The target is tail protein X from Anaerotignum, though the sequence may cover only one domain. The binder is an antibody Fv with a heavy and a light chain.

Target sequence: MKVEILGYEDYITAEGDTFDILAFKYYTNEKLSSYIIQANLDYVDTLIFEQGISLSIPILNMTEVPESLPPWRKGETS

Starting design: VH: QVQLVQSGAEVKKPGASVKVSCKASGYDFNRLFIHWVRQAPGQGLEWIGKINPYQSITHFNQKFEDRATLTVDRSTSTVYMELSSLRSEDTAVYYCAKSYRPSMDYWGQGTTVTVSS VL: DIQMTQSPSSLSASVGDRVTITCRTSGNIGYALAWYQQKPGKAPKLLIYNANSLGDAVPSRFSGSGSGTDYTLTISSLQPEDFATYYCQHRGRFSVTFGGGTKVEIK

Folding the sequences together gives this model.
């Protein structure tokens, strides 16, 4: 999977947010939390956010290949 | 219903300061940045800066860092933009706008600031 | 920071015409582009976000396209109320950049 950063959007944390929760919220993939961490290095050691912290959330362009099927086999499931 | 209501027009002399207010309603004021953008007569849009209204943390266009100040009164859901050491080229309409993703979806009505001798 | 170049700077068109406005960026910004409409004496209004998504209550005659470095705002059938100036916008990490604007005049 290839990932590009296309821009950023602002986020103000809610009480109890984590980088993993935010990666799931924005990318539907908590394993991409490293992109949010890299954009917010002042908070690299923060496990759980309090309310009101400013974060920059990268806008990601992700290229995915189907996990179990090559492209020519996608139509066979219909 | 989201609304951003700005204070009225200002006429100032060079060297003075101006303070424009922006009262927000209809959304969770503490969860979204407020941006300030200006537009000189016949010119395009120029971003001034933004504020996290919960922490009062600000970021500015480098052009305005020395002269612009953004503050907040959370009890009235109001952001203030102050621009000091005014010059004639600061004559413009000043807008506040609510953050929405990487964009600004709701804008105040604008405040005309005129700087003249 | 990403530089944004709009073209044309102005155009004249008749009601019913198909109008296209372009925004060229200095680097790849993918979908991270917005379009605003501003009528004389009024605040800008968000038309398109994420390059091709319509803003709230925006008529379907407006559409956005493009990715990478070349973006187009299209008005499929120009209406009298579309007389306005149009701006593209990108948001970097700590900055907001607008294009220079395109003024659309109704013939």

Numbering is sequential along each chain shown. The site lies mostly on the target's strands, around Glu4 to Ile12 and Gln51 to Ile59, where acidic side chains mix with hydrophobic ones. Every structure and change in binding described here comes from computation, with nothing measured in the lab.

## Heavy 101 and light 93

What happens when heavy Arg101 to Gly is paired with light Arg93 to Trp? The pair is expected to reduce affinity. In the starting design, heavy Arg101 rests against target Glu9, while light Arg93 lies on target Tyr8 and Ala39 and hydrogen-bonds to the latter's backbone. The variant has no reliable placement, and neither mutation can be singled out.

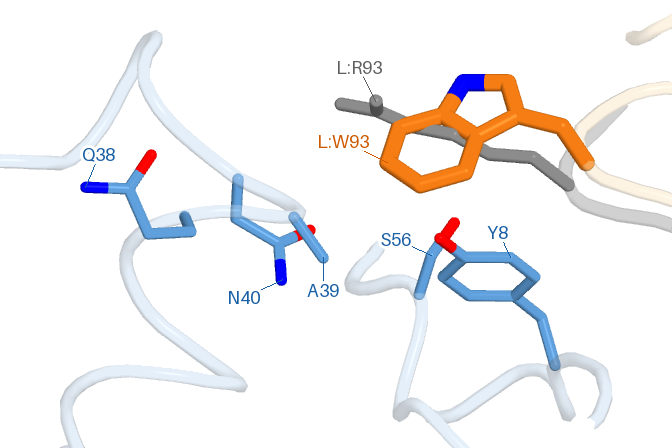
Light Arg93 to Trp is overlaid on the earlier pose near target Tyr8 and Ala39, with the old side chain gray, the new orange and target residues blue. The close-ups each come from a single predicted structure, whose polar contacts are dashed; the text goes by what most predictions agree on, which may be fewer bonds.

## Light 30

How does light Gly30 to Ser fare? It is predicted to be beneficial and becomes the current lead. Glycine in CDR-L1 only grazes target Leu6, whereas serine packs against it, probably filling a small gap.

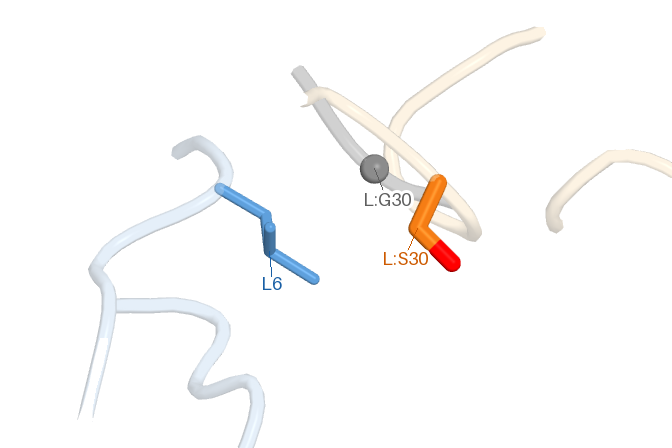
Light Gly30 to Ser is shown beside target Leu6.

## Heavy 54 and light 92

What about heavy Tyr54 to Arg with light Gly92 to Ala? This variant is much less likely to bind, by the model. The tyrosine covers target Gln51 and Gly52, and the glycine brushes target Tyr8. No dependable pose emerges, so losing the ring, crowding the glycine's position or both could be responsible.

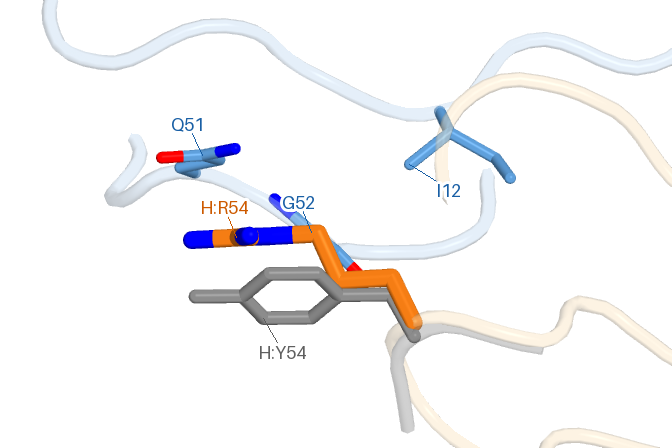
Heavy Tyr54 to Arg is overlaid on the earlier pose near target Ile12, Gln51 and Gly52.

## Heavy 33 and light 31

What follows from heavy Phe33 to Leu and light Tyr31 to His? Together they are predicted to be strongly deleterious. The phenylalanine sits against target Asp10, Ile12 and Ser54, and the tyrosine against target Leu6 and Ile59. Both replacements are smaller, but with the pose uncertain their effects cannot be separated.

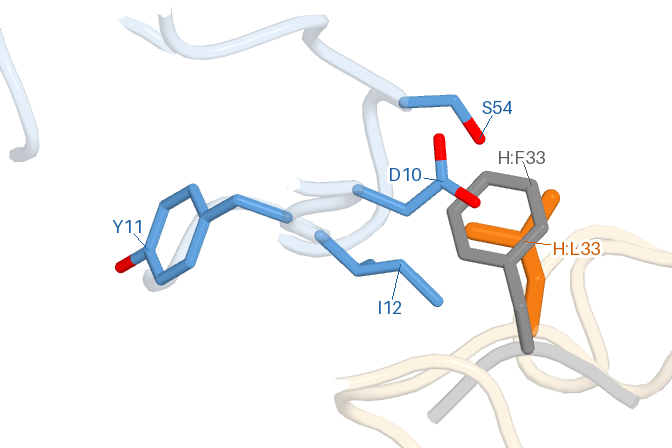
Heavy Phe33 to Leu is shown with target Asp10, Ile12 and Ser54.

## Heavy 57 and light 31

How do heavy Ile57 to Asp and light Tyr31 to Val perform? They are expected to enhance affinity greatly, and both enter the current lead. Isoleucine hardly reaches target Ser54, while aspartate hydrogen-bonds to it, a natural pairing of carboxylate and hydroxyl. Valine keeps only a faint touch on target Leu6 and Ile59, which the tyrosine packed against. The new bond may explain the gain, but neither mutation is tested alone.

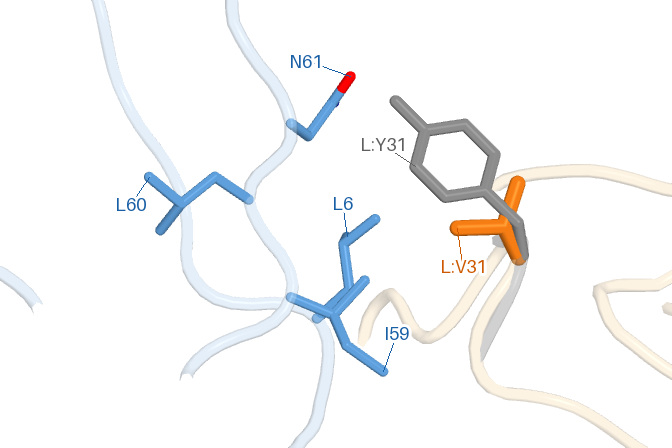
Light Tyr31 to Val is shown near target Leu6 and Ile59.

## Heavy 33

What does heavy Phe33 to Trp do? It is expected to reduce affinity sharply. The phenylalanine's fit against target Asp10, Ile12 and Ser54 gives way to an uncertain pose. Since the variant with leucine also fared badly, this spot may suit a ring of phenylalanine's size.

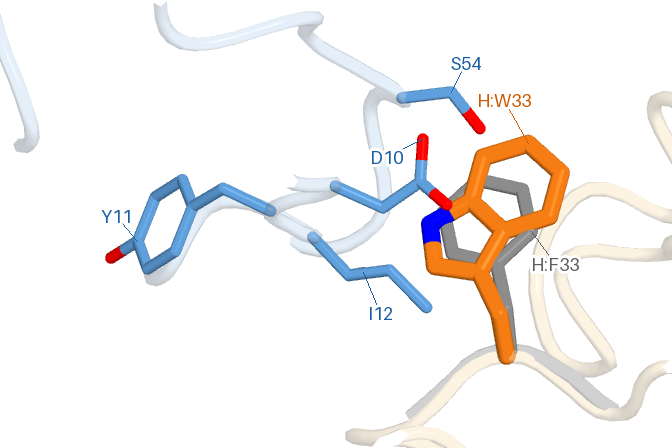
Heavy Phe33 to Trp is overlaid on the earlier pose near target Asp10, Ile12 and Ser54.

## Heavy 52

And heavy Asn52 to Pro? By the model, binding becomes far less likely. Asparagine packs against target Ile12 and hydrogen-bonds to target Ser54 and the Gly52 backbone. Proline's side chain can make neither bond and only skims the surface. Heavy Pro53 gains contact with target Ile12, but heavy Lys50, Gln55 and Asp57 each lose an interaction, suggesting that the asparagine helps position CDR-H2.

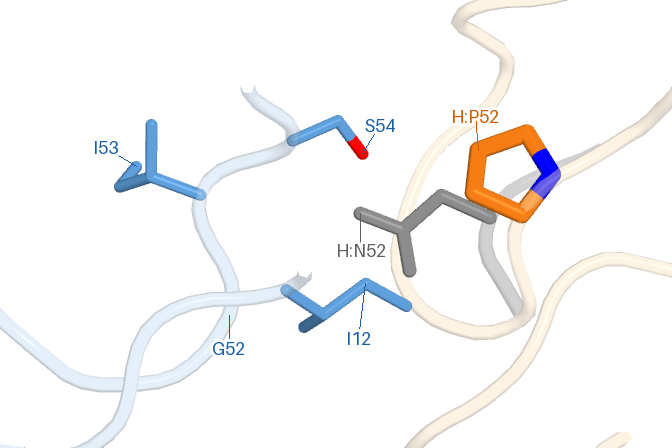
Heavy Asn52 to Pro is shown with target Ile12, Gly52 and Ser54.

## Heavy 55 and 101

What comes of heavy Gln55 to Asn with heavy Arg101 to Gly? The combination is predicted to be beneficial and becomes the current lead. Glutamine leans on target Gly52 and Ile53, whereas the shorter asparagine hydrogen-bonds to the target Gly52 backbone. Glycine gives up arginine's packing and salt bridge with target Glu9. That bridge seems dispensable, although either mutation could supply the gain.

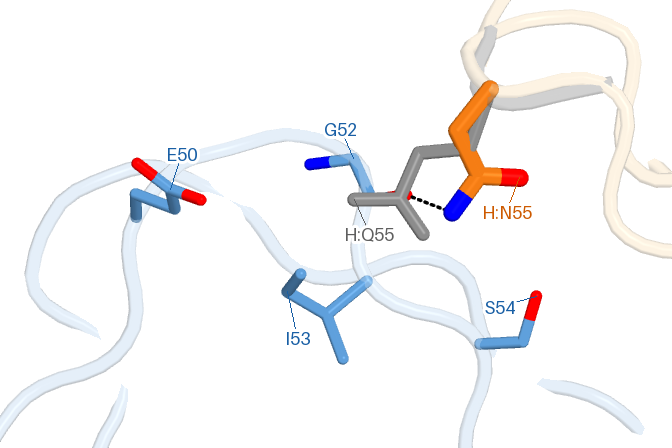
Heavy Gln55 to Asn is shown beside target Gly52 and Ile53.

## Heavy 101 and 102

How does heavy Gly101 to Arg work with heavy Pro102 to Thr? The variant is less likely to bind, by the model. Arginine restores the salt bridge to target Glu9. Threonine keeps proline's contact with target Ile59 but loses the one with Glu9. Recovering a charge pair does not guarantee a better prediction.

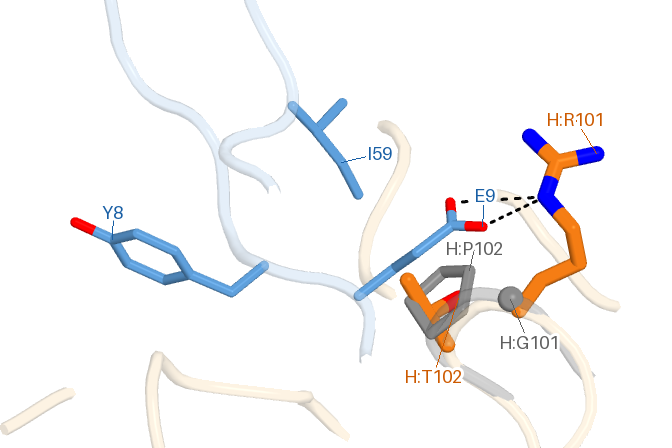
Heavy Gly101 to Arg and Pro102 to Thr are shown near target Glu9 and Ile59.

## Light 32 and 93

What results from light Ala32 to Tyr plus light Arg93 to Asp? A large reduction in affinity is expected. Tyrosine retains alanine's packing against target Leu6 and adds a backbone hydrogen bond. Aspartate abandons arginine's contacts with target Tyr8 and Ala39 and bonds to target Ser56. Meanwhile, light Asn28 and His90 lose their hydrogen bonds to target Glu4 and Leu6. The light chain appears to shift, though either mutation could cause this.

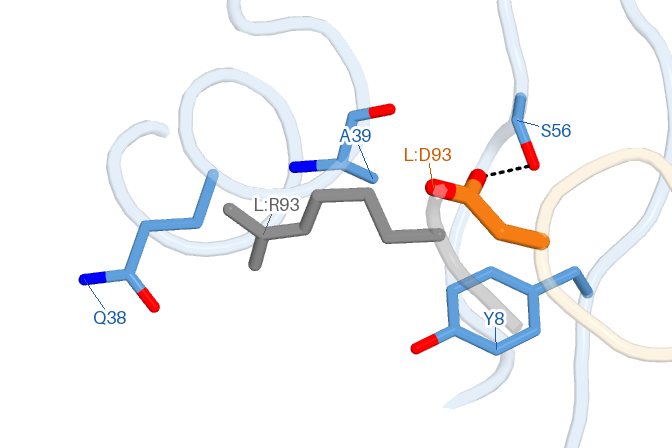
Light Arg93 to Asp is shown with target Tyr8, Ala39 and Ser56.

## Light 93

What does light Arg93 to Trp do alone? It is predicted to be deleterious. Like arginine, tryptophan lies against target Tyr8 and Ala39, and the residue adds hydrogen bonds to target Ser56 and the Ala39 backbone. These contacts do not explain the decline.

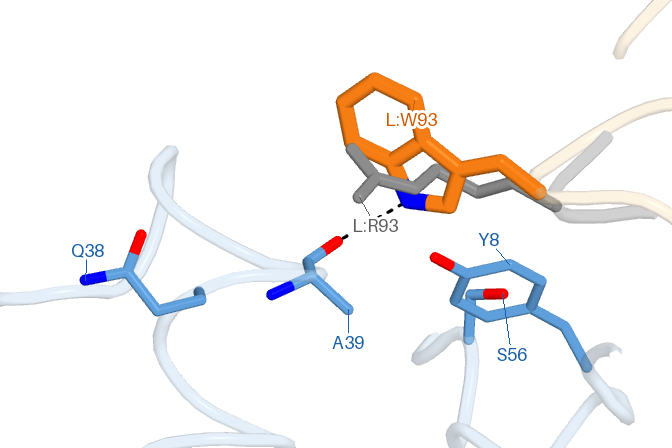
Light Arg93 to Trp is shown with target Tyr8, Ala39 and Ser56.

## Light 92

How does light Gly92 to Ile turn out? The model makes this variant much less likely to bind. Glycine brushes target Tyr8, but isoleucine finds no lasting contact. Hydrogen bonds appear elsewhere, while light Asn28 loses target Glu4 and Leu6, and heavy Lys50 stops packing against target Asp10. Given the earlier variant with alanine here, CDR-L3 may need glycine's compactness or backbone freedom.

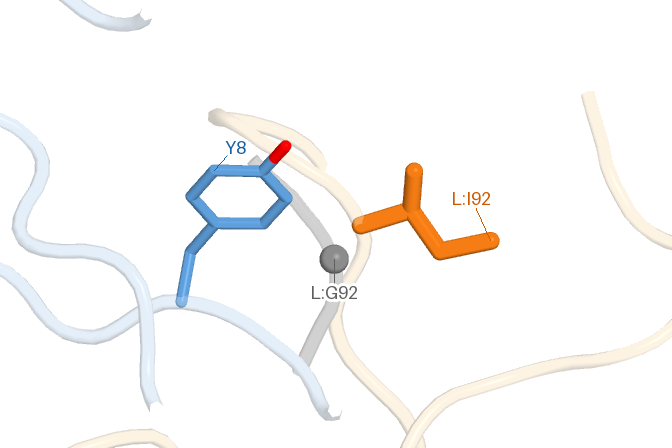
Light Gly92 to Ile is shown beside target Tyr8.

## Heavy 102

What is the effect of heavy Pro102 to Thr by itself? It is expected to reduce affinity. Proline touches both target Glu9 and Ile59, while threonine here keeps only Glu9. Each threonine variant loses one of the two, so proline's rigid ring probably helps CDR-H3 reach both.

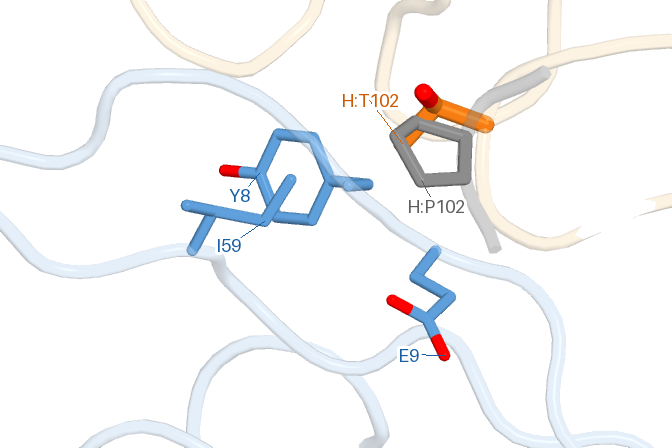
Heavy Pro102 to Thr is shown with target Glu9 and Ile59.

## Light 91

What changes with light Arg91 to Lys? It is expected to enhance affinity and joins the current lead. Both residues form a salt bridge to target Asp10 and a backbone hydrogen bond to target Tyr8. Lysine gives up packing against Tyr8, but light His90 now meets target Gly7. The slimmer side chain may let CDR-L3 settle closer.

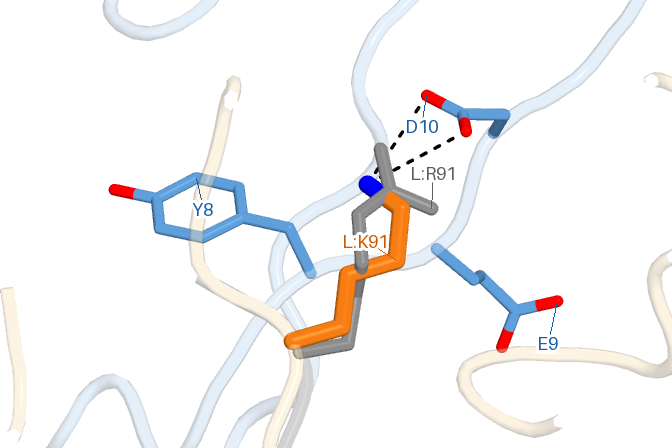
Light Arg91 to Lys is shown with target Tyr8 and Asp10.

## Light 32

What about light Ala32 to Met? The mutation is predicted to be deleterious. Alanine nestles against target Leu6, while methionine holds no consistent contact. Light Asn28, light His90 and heavy Arg31 also lose interactions with target Glu4, Gly7 and Thr13, respectively. As in the variant with tyrosine here, extra bulk may displace the neighboring residues.

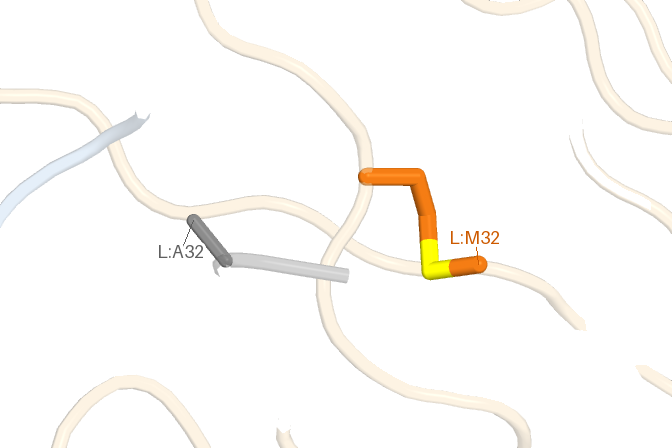
Light Ala32 to Met is shown with the old binder laid onto the new pose and no target residue near enough to draw.

## Heavy 54 and light 91

How do heavy Tyr54 to Phe and light Lys91 to Arg fare? Binding is less likely, by the model. Phenylalanine still covers target Gln51 and Gly52, and arginine keeps the bonds to target Tyr8 and Asp10, but light His90 loses target Gly7. This fits the earlier preference for lysine, though the missing tyrosine hydroxyl may also matter.

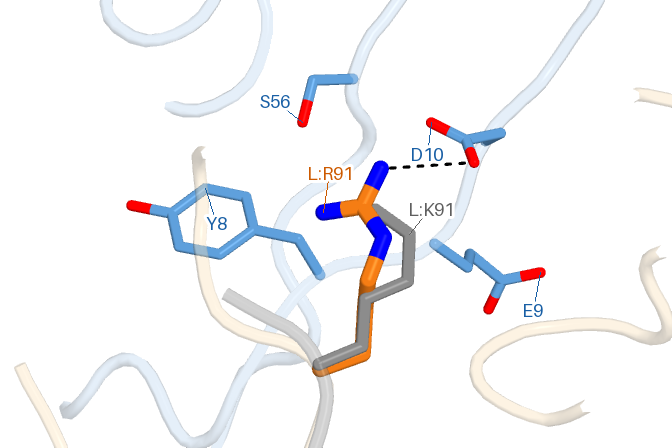
Light Lys91 to Arg is shown with target Tyr8 and Asp10.

## What the target wants

The best design carries heavy Gln55 to Asn, Ile57 to Asp and Arg101 to Gly, with light Gly30 to Ser, Tyr31 to Val and Arg91 to Lys. Its interface is modelled with confidence, and it is far more likely to bind than the start, by the model.

Final design: VH: QVQLVQSGAEVKKPGASVKVSCKASGYDFNRLFIHWVRQAPGQGLEWIGKINPYNSDTHFNQKFEDRATLTVDRSTSTVYMELSSLRSEDTAVYYCAKSYGPSMDYWGQGTTVTVSS VL: DIQMTQSPSSLSASVGDRVTITCRTSGNISVALAWYQQKPGKAPKLLIYNANSLGDAVPSRFSGSGSGTDYTLTISSLQPEDFATYYCQHKGRFSVTFGGGTKVEIK

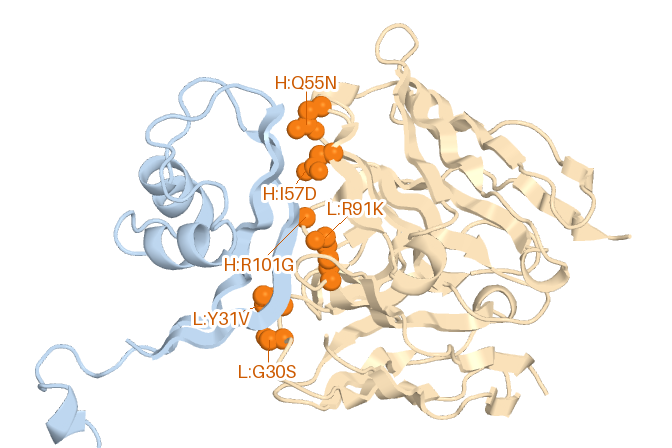
The final complex has the target in pale blue, the binder in pale orange and the side chains that differ from the start as orange spheres.

The predictions favor positive charges at heavy Lys50 and light Lys91 facing target Asp10, with heavy Phe33 packed alongside. Around target Gly52 and Ser54 they favor short hydrogen-bonding side chains, heavy Asn52, Asn55 and Asp57, beside the ring of heavy Tyr54. Heavy Pro102 spans target Glu9 and Ile59, and a salt bridge from heavy 101 appears unnecessary.

On the light chain, they favor small Ser30 and Ala32 against target Leu6, glycine at 92, and Arg93 over target Tyr8 and Ala39. Light Asn28 bonds to target Glu4, while light His90 and heavy Arg31 bond to the target backbone. The predictions argue against bulk at light 32 and 92, tryptophan at heavy 33 or light 93, proline at heavy 52 and threonine at heavy 102.